User: The target is the catalytic subunit of a bacterial molybdopterin synthase: MDLNAMIQTLKRHPRFDAMGMIASHLGIVRGHSLKGGQVSAIEVAFDPGVIERIVNETKAMDGIVDVLVEVNPGRLSVGDEVMAVAVGGDTREHVFPALEQTVNRIKAEGSRKREIFKE

The starting binder is a nanobody: EVQLVESGGGLVQPGGSLRLSCAASGFTFGLFTMAWYRQAPGKGRELVAGIIQFGRADYADSVKGRFTISRDNAKNTLYLQMNSLRPEDTAVYYCAAGNRSSLEEGDMDHWGQGTLVTVSS

How does it sit, numbering each chain sequentially?

Model: Leu31 in CDR1 and Phe54 in CDR2 cover a largely hydrophobic target patch around Pro48. In CDR3, Ser101 hydrogen-bonds to a target strand, while Arg100 and Glu104 form salt bridges with the target's Asp2 and Arg12. All structures and binding effects here are a model's plausible estimates, not measurements.

User: Does putting leucine in place of Gly30, glycine in place of Arg56 and lysine in place of Arg100 in the binder weaken the interaction?

Model: Yes, it is predicted to weaken greatly. At the start, Gly30 grazes target Pro48, Arg56 lies near target His13, and Arg100 pairs with target Asp2. The variant cannot be placed reliably. Lysine keeps the charge, so the other mutations seem likelier causes, though none is isolated.

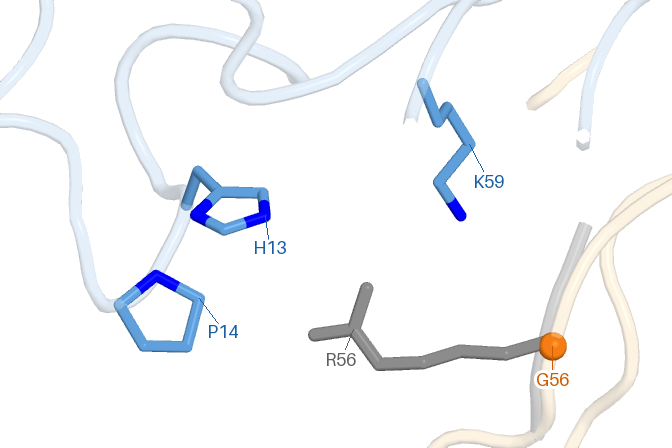
Glycine in place of Arg56, overlaid on the earlier pose near target His13, Pro14 and Lys59, with the old residue gray, the new orange and the target blue. In every panel, a dashed line is a polar contact in that particular model; a bond that most other predictions lack is treated as absent in the text.

User: Say we engineer in threonine in place of Ala57 and glutamine in place of Asp109. Gain, loss, or no real change?

Model: A predicted gain, and both mutations enter the baseline, the best design so far. Neither position 57 in CDR2 nor 109 in CDR3 steadily touches the target before or after, so their contacts do not explain it.

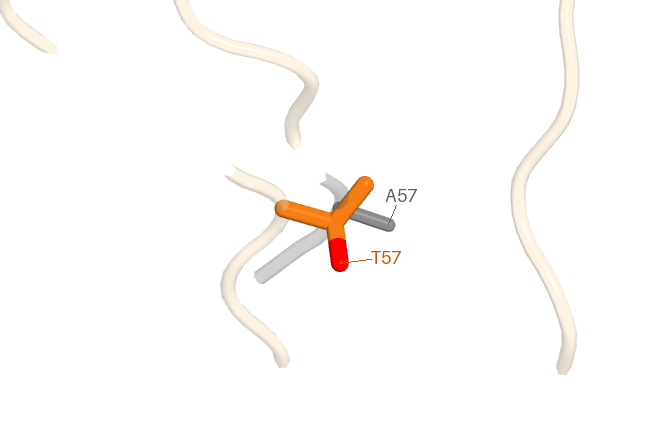
Threonine in place of Ala57, with no target residue close enough to draw.

User: What consequence do methionine in place of Gly30, tyrosine in place of Leu31 and glutamate in place of Phe54 have?

Model: Predicted binding becomes much weaker, with no dependable pose. Leu31 normally rests on target Pro48, Val71 and Pro73, and Phe54 on target Pro48, Ile51 and Val69. Added bulk and a charge may both suit this nonpolar surface poorly.

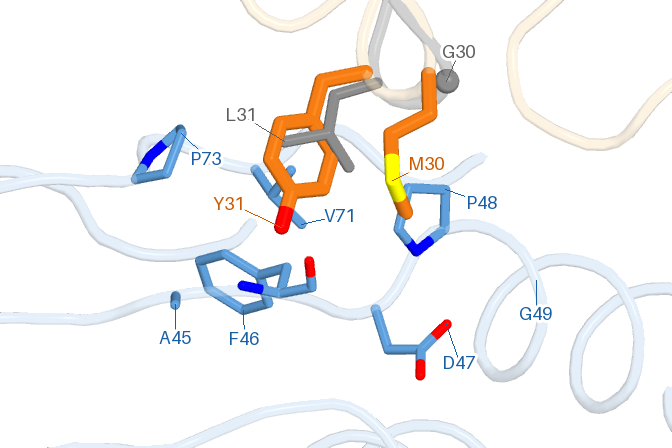
Tyrosine in place of Leu31 and methionine in place of Gly30, overlaid on the earlier pose near target Pro48, Val71 and Pro73.

User: Indicate whether glycine in place of Arg100 with tyrosine in place of Glu104 raises, lowers or preserves binding.

Model: It lowers predicted binding sharply, leaving the placement uncertain. In the baseline, Arg100 lies against target Met1 and Asp2, and Glu104 pairs with target Arg12. Removing both complementary charges probably loosens CDR3.

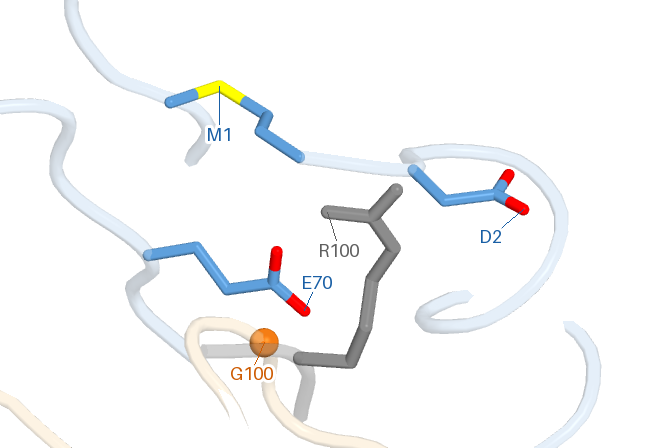
Glycine in place of Arg100, near target Met1, Asp2 and Glu70.

User: Classify binding with arginine in place of Gly55, alanine in place of Arg56 and phenylalanine in place of Ser102: increased, decreased or unchanged?

Model: Greatly decreased in the model, which finds no convincing fit. The baseline's Arg56 leans on target His13 and forms a salt bridge with Asp66, which alanine cannot make. Gly55 and Ser102 only skim target Glu52 and Thr9, but may lack room for large replacements.

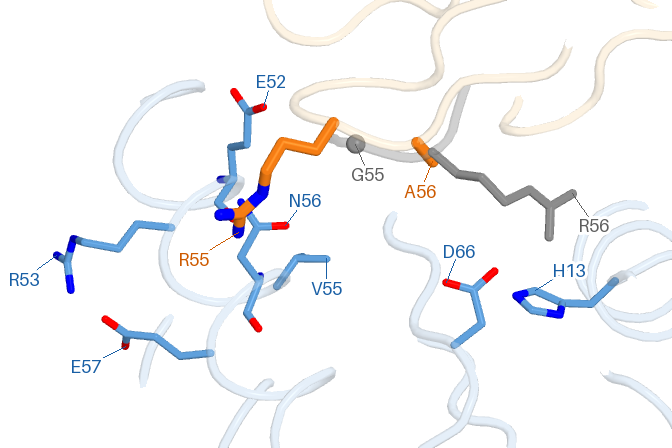
Alanine in place of Arg56 and arginine in place of Gly55, overlaid on the earlier pose near target His13, Glu52 and Asp66.

User: Does the variant with tyrosine in place of Leu31, alanine in place of Gln53 and alanine in place of Asp107 bind more tightly than the baseline?

Model: No; predicted binding is far weaker, and the new contacts are uncertain. Alanines trim Gln53, which touches target Glu70, and Asp107, which brushes target Ala5. Tyrosine at 31 again accompanies a loss, suggesting a poor fit without proving it.

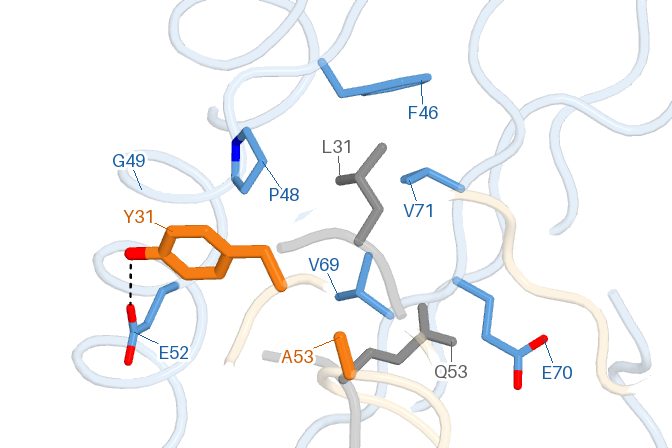
Tyrosine in place of Leu31 and alanine in place of Gln53, near target Pro48, Glu70 and Val71.

User: Do threonine in place of Arg56, histidine in place of Arg100 and leucine in place of Ser101 weaken the interaction?

Model: Yes, severely in the prediction, with no reliable pose. Ser101 nestles against target Leu68 and Glu70, hydrogen-bonding to Thr9, Glu70 and the backbone of Val69. Leucine lacks its hydroxyl and may crowd the strand, while the other mutations remove positive charges near target aspartates.

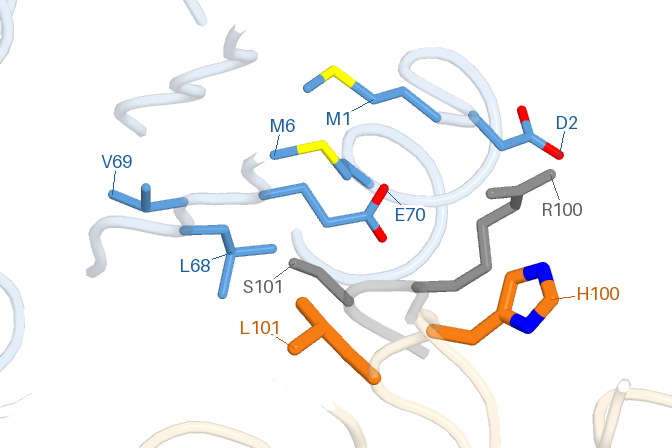
Leucine in place of Ser101 and histidine in place of Arg100, near target Asp2, Leu68, Val69 and Glu70.

User: Say we introduce arginine in place of Ser101 and tyrosine in place of Ser102. Gain, loss, or no real change?

Model: A predicted loss. Arg101 trades serine's hydrogen bonds for a salt bridge with target Glu70 and a hydrogen bond to Asn72, while Tyr102 loses a faint touch on target Thr9. The binder shifts, gaining CDR2 hydrogen bonds to the strand but separating Leu31 from target Val71 and Arg56 from target His13 and Asp66. The new contacts apparently fail to compensate.

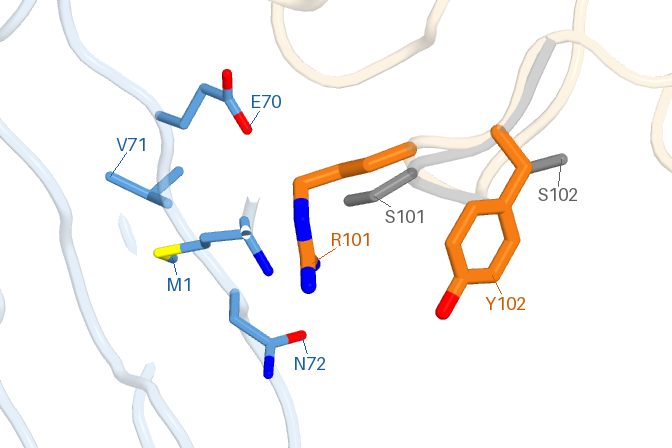
Arginine in place of Ser101 and tyrosine in place of Ser102, with the old binder overlaid on the new pose near target Met1, Glu70 and Asn72.

User: What consequence do alanine in place of Gly30, asparagine in place of Gln53 and lysine in place of Arg100 have?

Model: Predicted binding becomes stronger, and all three join the baseline. Ala30 adds a methyl against target Pro48, which glycine hardly reaches. The shorter Asn53 exchanges contact with target Glu70 for a hydrogen bond to the backbone of Val69. Lys100 gives up target Met1 but restores the salt bridge with Asp2. Any of these could contribute.

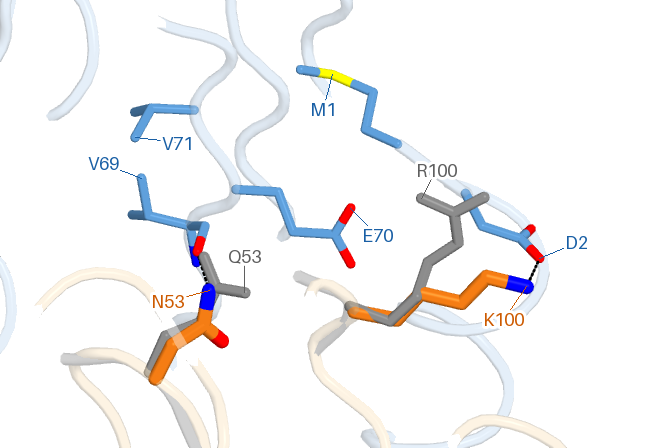
Lysine in place of Arg100 and asparagine in place of Gln53, near target Asp2, Val69 and Glu70.

User: Does alanine in place of Leu31 with phenylalanine in place of Asn53 raise, lower or preserve binding?

Model: It lowers modelled binding greatly, and no clear pose emerges. Alanine is probably too short to span target Pro48, Val71 and Pro73, and phenylalanine's ring cannot reproduce asparagine's hydrogen bond to the strand.

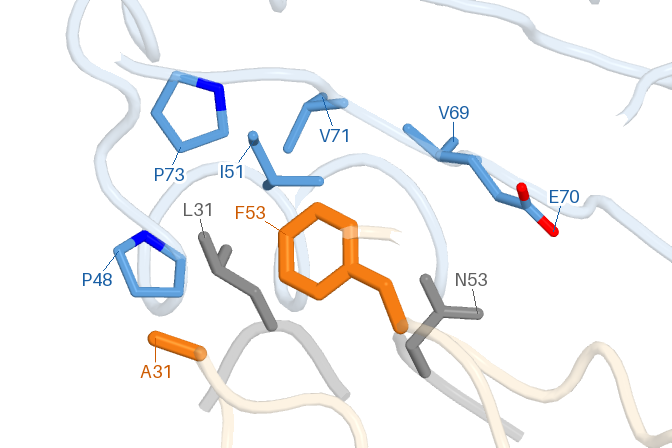
Phenylalanine in place of Asn53 and alanine in place of Leu31, near target Pro48, Val69 and Pro73.

User: Classify binding with tyrosine in place of Phe54, threonine in place of Ser101 and alanine in place of Glu104.

Model: Sharply decreased, by prediction, with no trustworthy placement. Alanine removes the salt bridge to target Arg12. The subtler mutations may matter too, bringing a hydroxyl to the patch around target Ile51 and a methyl to serine's close fit against the strand.

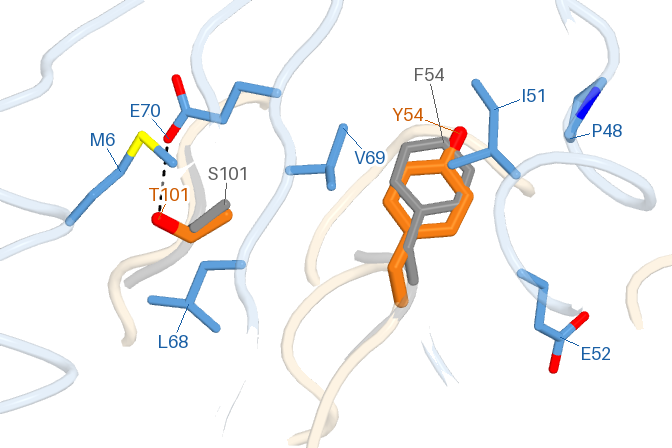
Threonine in place of Ser101 and tyrosine in place of Phe54, near target Ile51, Leu68 and Val69.

User: Does the variant with aspartate in place of Ile52 and glycine in place of Lys100 bind more tightly than the baseline?

Model: No; computed binding is far weaker and the pose unresolved. Glycine forfeits the salt bridge with target Asp2. Ile52 in CDR2 only grazes target Thr9 and Leu68, but a charge there may be costly to shield from water.

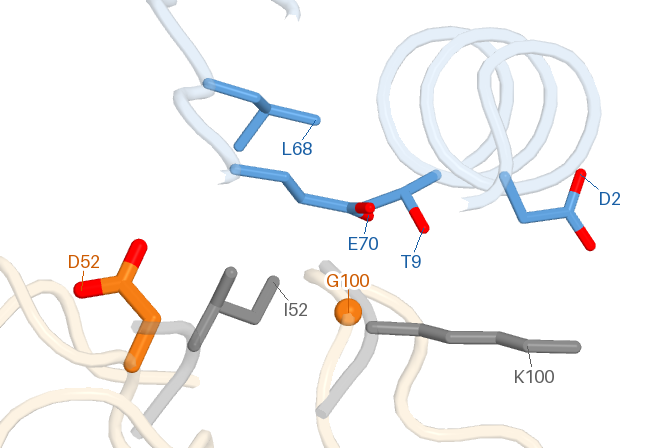
Glycine in place of Lys100 and aspartate in place of Ile52, overlaid on the earlier pose near target Asp2, Thr9 and Leu68.

User: Do leucine in place of Arg56 and glycine in place of Ser102 weaken the interaction?

Model: Yes, a large weakening is predicted, without a settled pose. Leucine cannot replace arginine's pairing with target Asp66. Ser102 makes little contact with target Ala5 and Thr9, but glycine could make CDR3 too flexible beside Ser101.

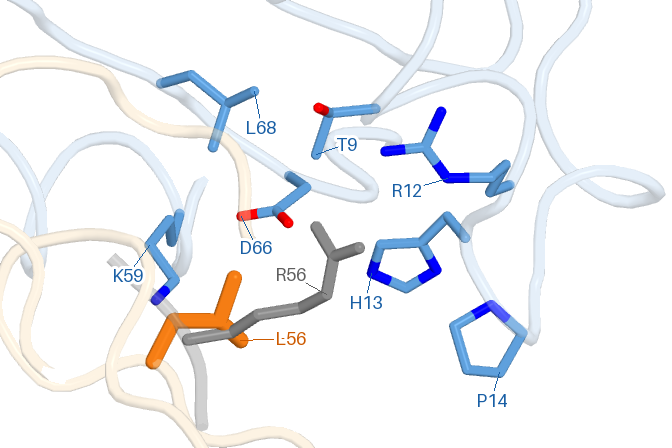
Leucine in place of Arg56, near target His13 and Asp66.

User: Say we put tryptophan in place of Phe54 and tyrosine in place of Asn99. Gain, loss, or no real change?

Model: A large predicted loss, with no credible fit. Phe54 sits among target Pro48, Ile51, Glu52 and Val69, where tryptophan may be too big. Tyrosine could also crowd the spot where Asn99 in CDR3 brushes target Glu70.

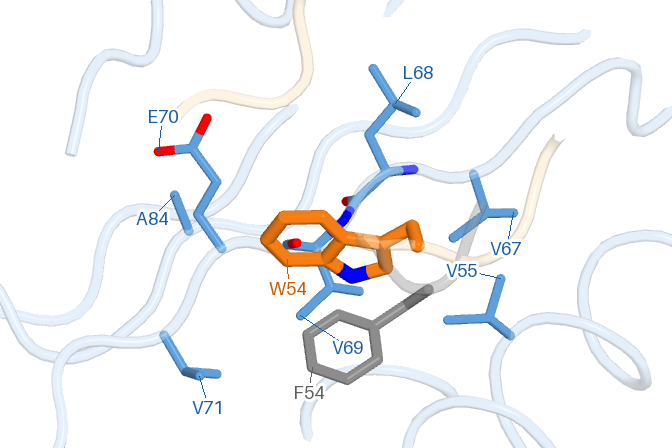
Tryptophan in place of Phe54, overlaid on the earlier pose near target Val55, Val69 and Val71.

User: What consequence do valine in place of Ile52 and tyrosine in place of Arg56 have?

Model: Predicted binding becomes weaker. Val52 meets target Thr9 more fully, and Tyr56 lies against target Thr9, His13, Pro14 and Asp66, hydrogen-bonding to the Thr9 backbone. However, the salt bridge with target Asp66 disappears, as does Asn53's bond to target Val69. Those polar links seem to outweigh the added packing.

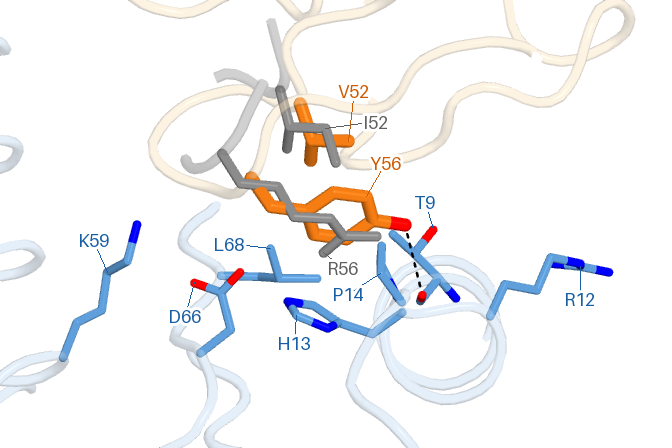
Tyrosine in place of Arg56 and valine in place of Ile52, near target Thr9, His13 and Asp66.

User: Indicate whether glycine in place of Ala30, lysine in place of Leu31 and tyrosine in place of Phe54 raise, lower or preserve binding.

Model: They lower expected binding steeply, leaving the pose in doubt. All three baseline residues touch target Pro48. Removing a methyl while adding a charge and a hydroxyl plausibly spoils that hydrophobic cluster.

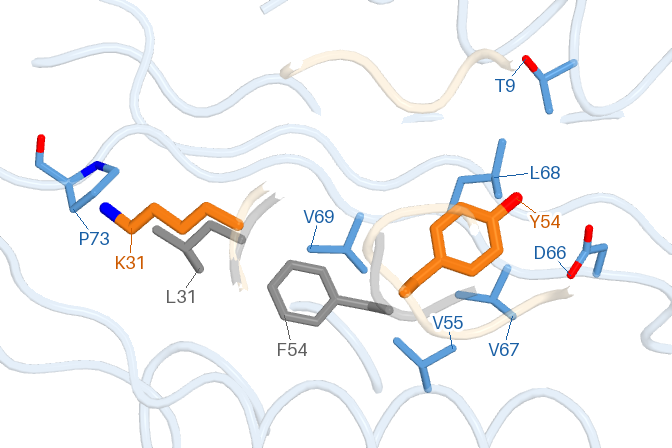
Tyrosine in place of Phe54 and lysine in place of Leu31, overlaid on the earlier pose near target Val55, Val69 and Pro73.

User: Classify binding with phenylalanine in place of Leu31 and isoleucine in place of Phe54.

Model: Greatly decreased in the model, which cannot place the variant with confidence. Both residues facing the target's Pro48 patch remain hydrophobic, so shape appears to matter at one or both positions.

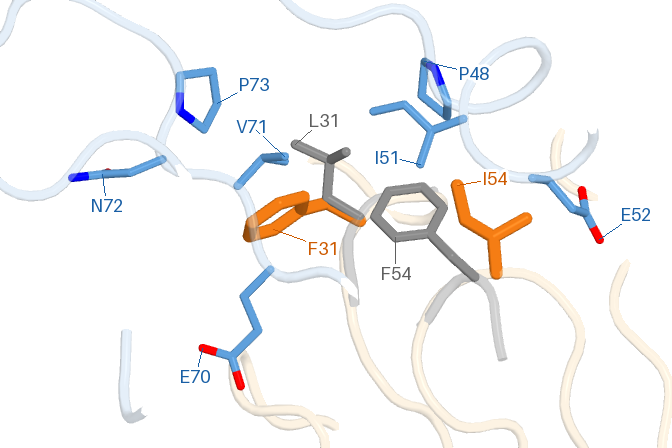
Phenylalanine in place of Leu31 and isoleucine in place of Phe54, overlaid on the earlier pose near target Pro48, Ile51 and Val71.

User: Which design comes out best, and what does this target want?

Model: The best carries Ala30, Asn53, Thr57, Lys100 and Gln109: EVQLVESGGGLVQPGGSLRLSCAASGFTFALFTMAWYRQAPGKGRELVAGIINFGRTDYADSVKGRFTISRDNAKNTLYLQMNSLRPEDTAVYYCAAGNKSSLEEGDMQHWGQGTLVTVSS

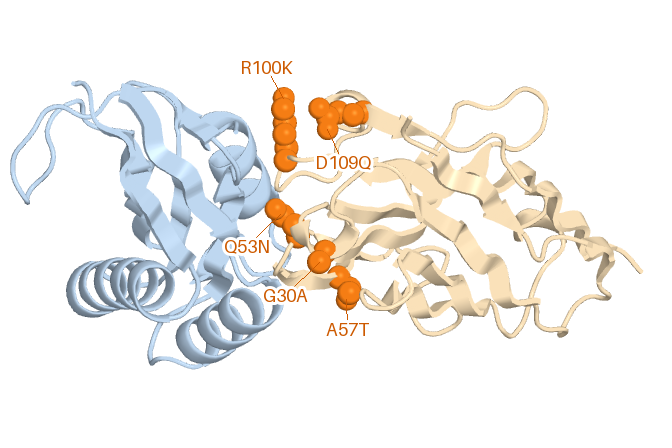
The final complex, with the target pale blue, the binder pale orange and side chains that differ from the start as orange spheres.

It is predicted to bind far better than the starting design, with moderate confidence in its interface.

The predictions favor leucine at binder position 31 and phenylalanine at 54 on the hydrophobic patch around target Pro48, with a small alanine at 30 alongside. They favor compact polar residues, Asn53 and Ser101, that hydrogen-bond to the backbone of target Val69. Around these, the binder's Arg56, Lys100 and Glu104 complement the target's Asp66, Asp2 and Arg12.

Every variant combines mutations, so preferences at single positions remain inferences. Taken together, the predictions argue against reshaping or charging the hydrophobic pair, putting bulky side chains against the strand, and giving up the salt bridges, even for extra packing.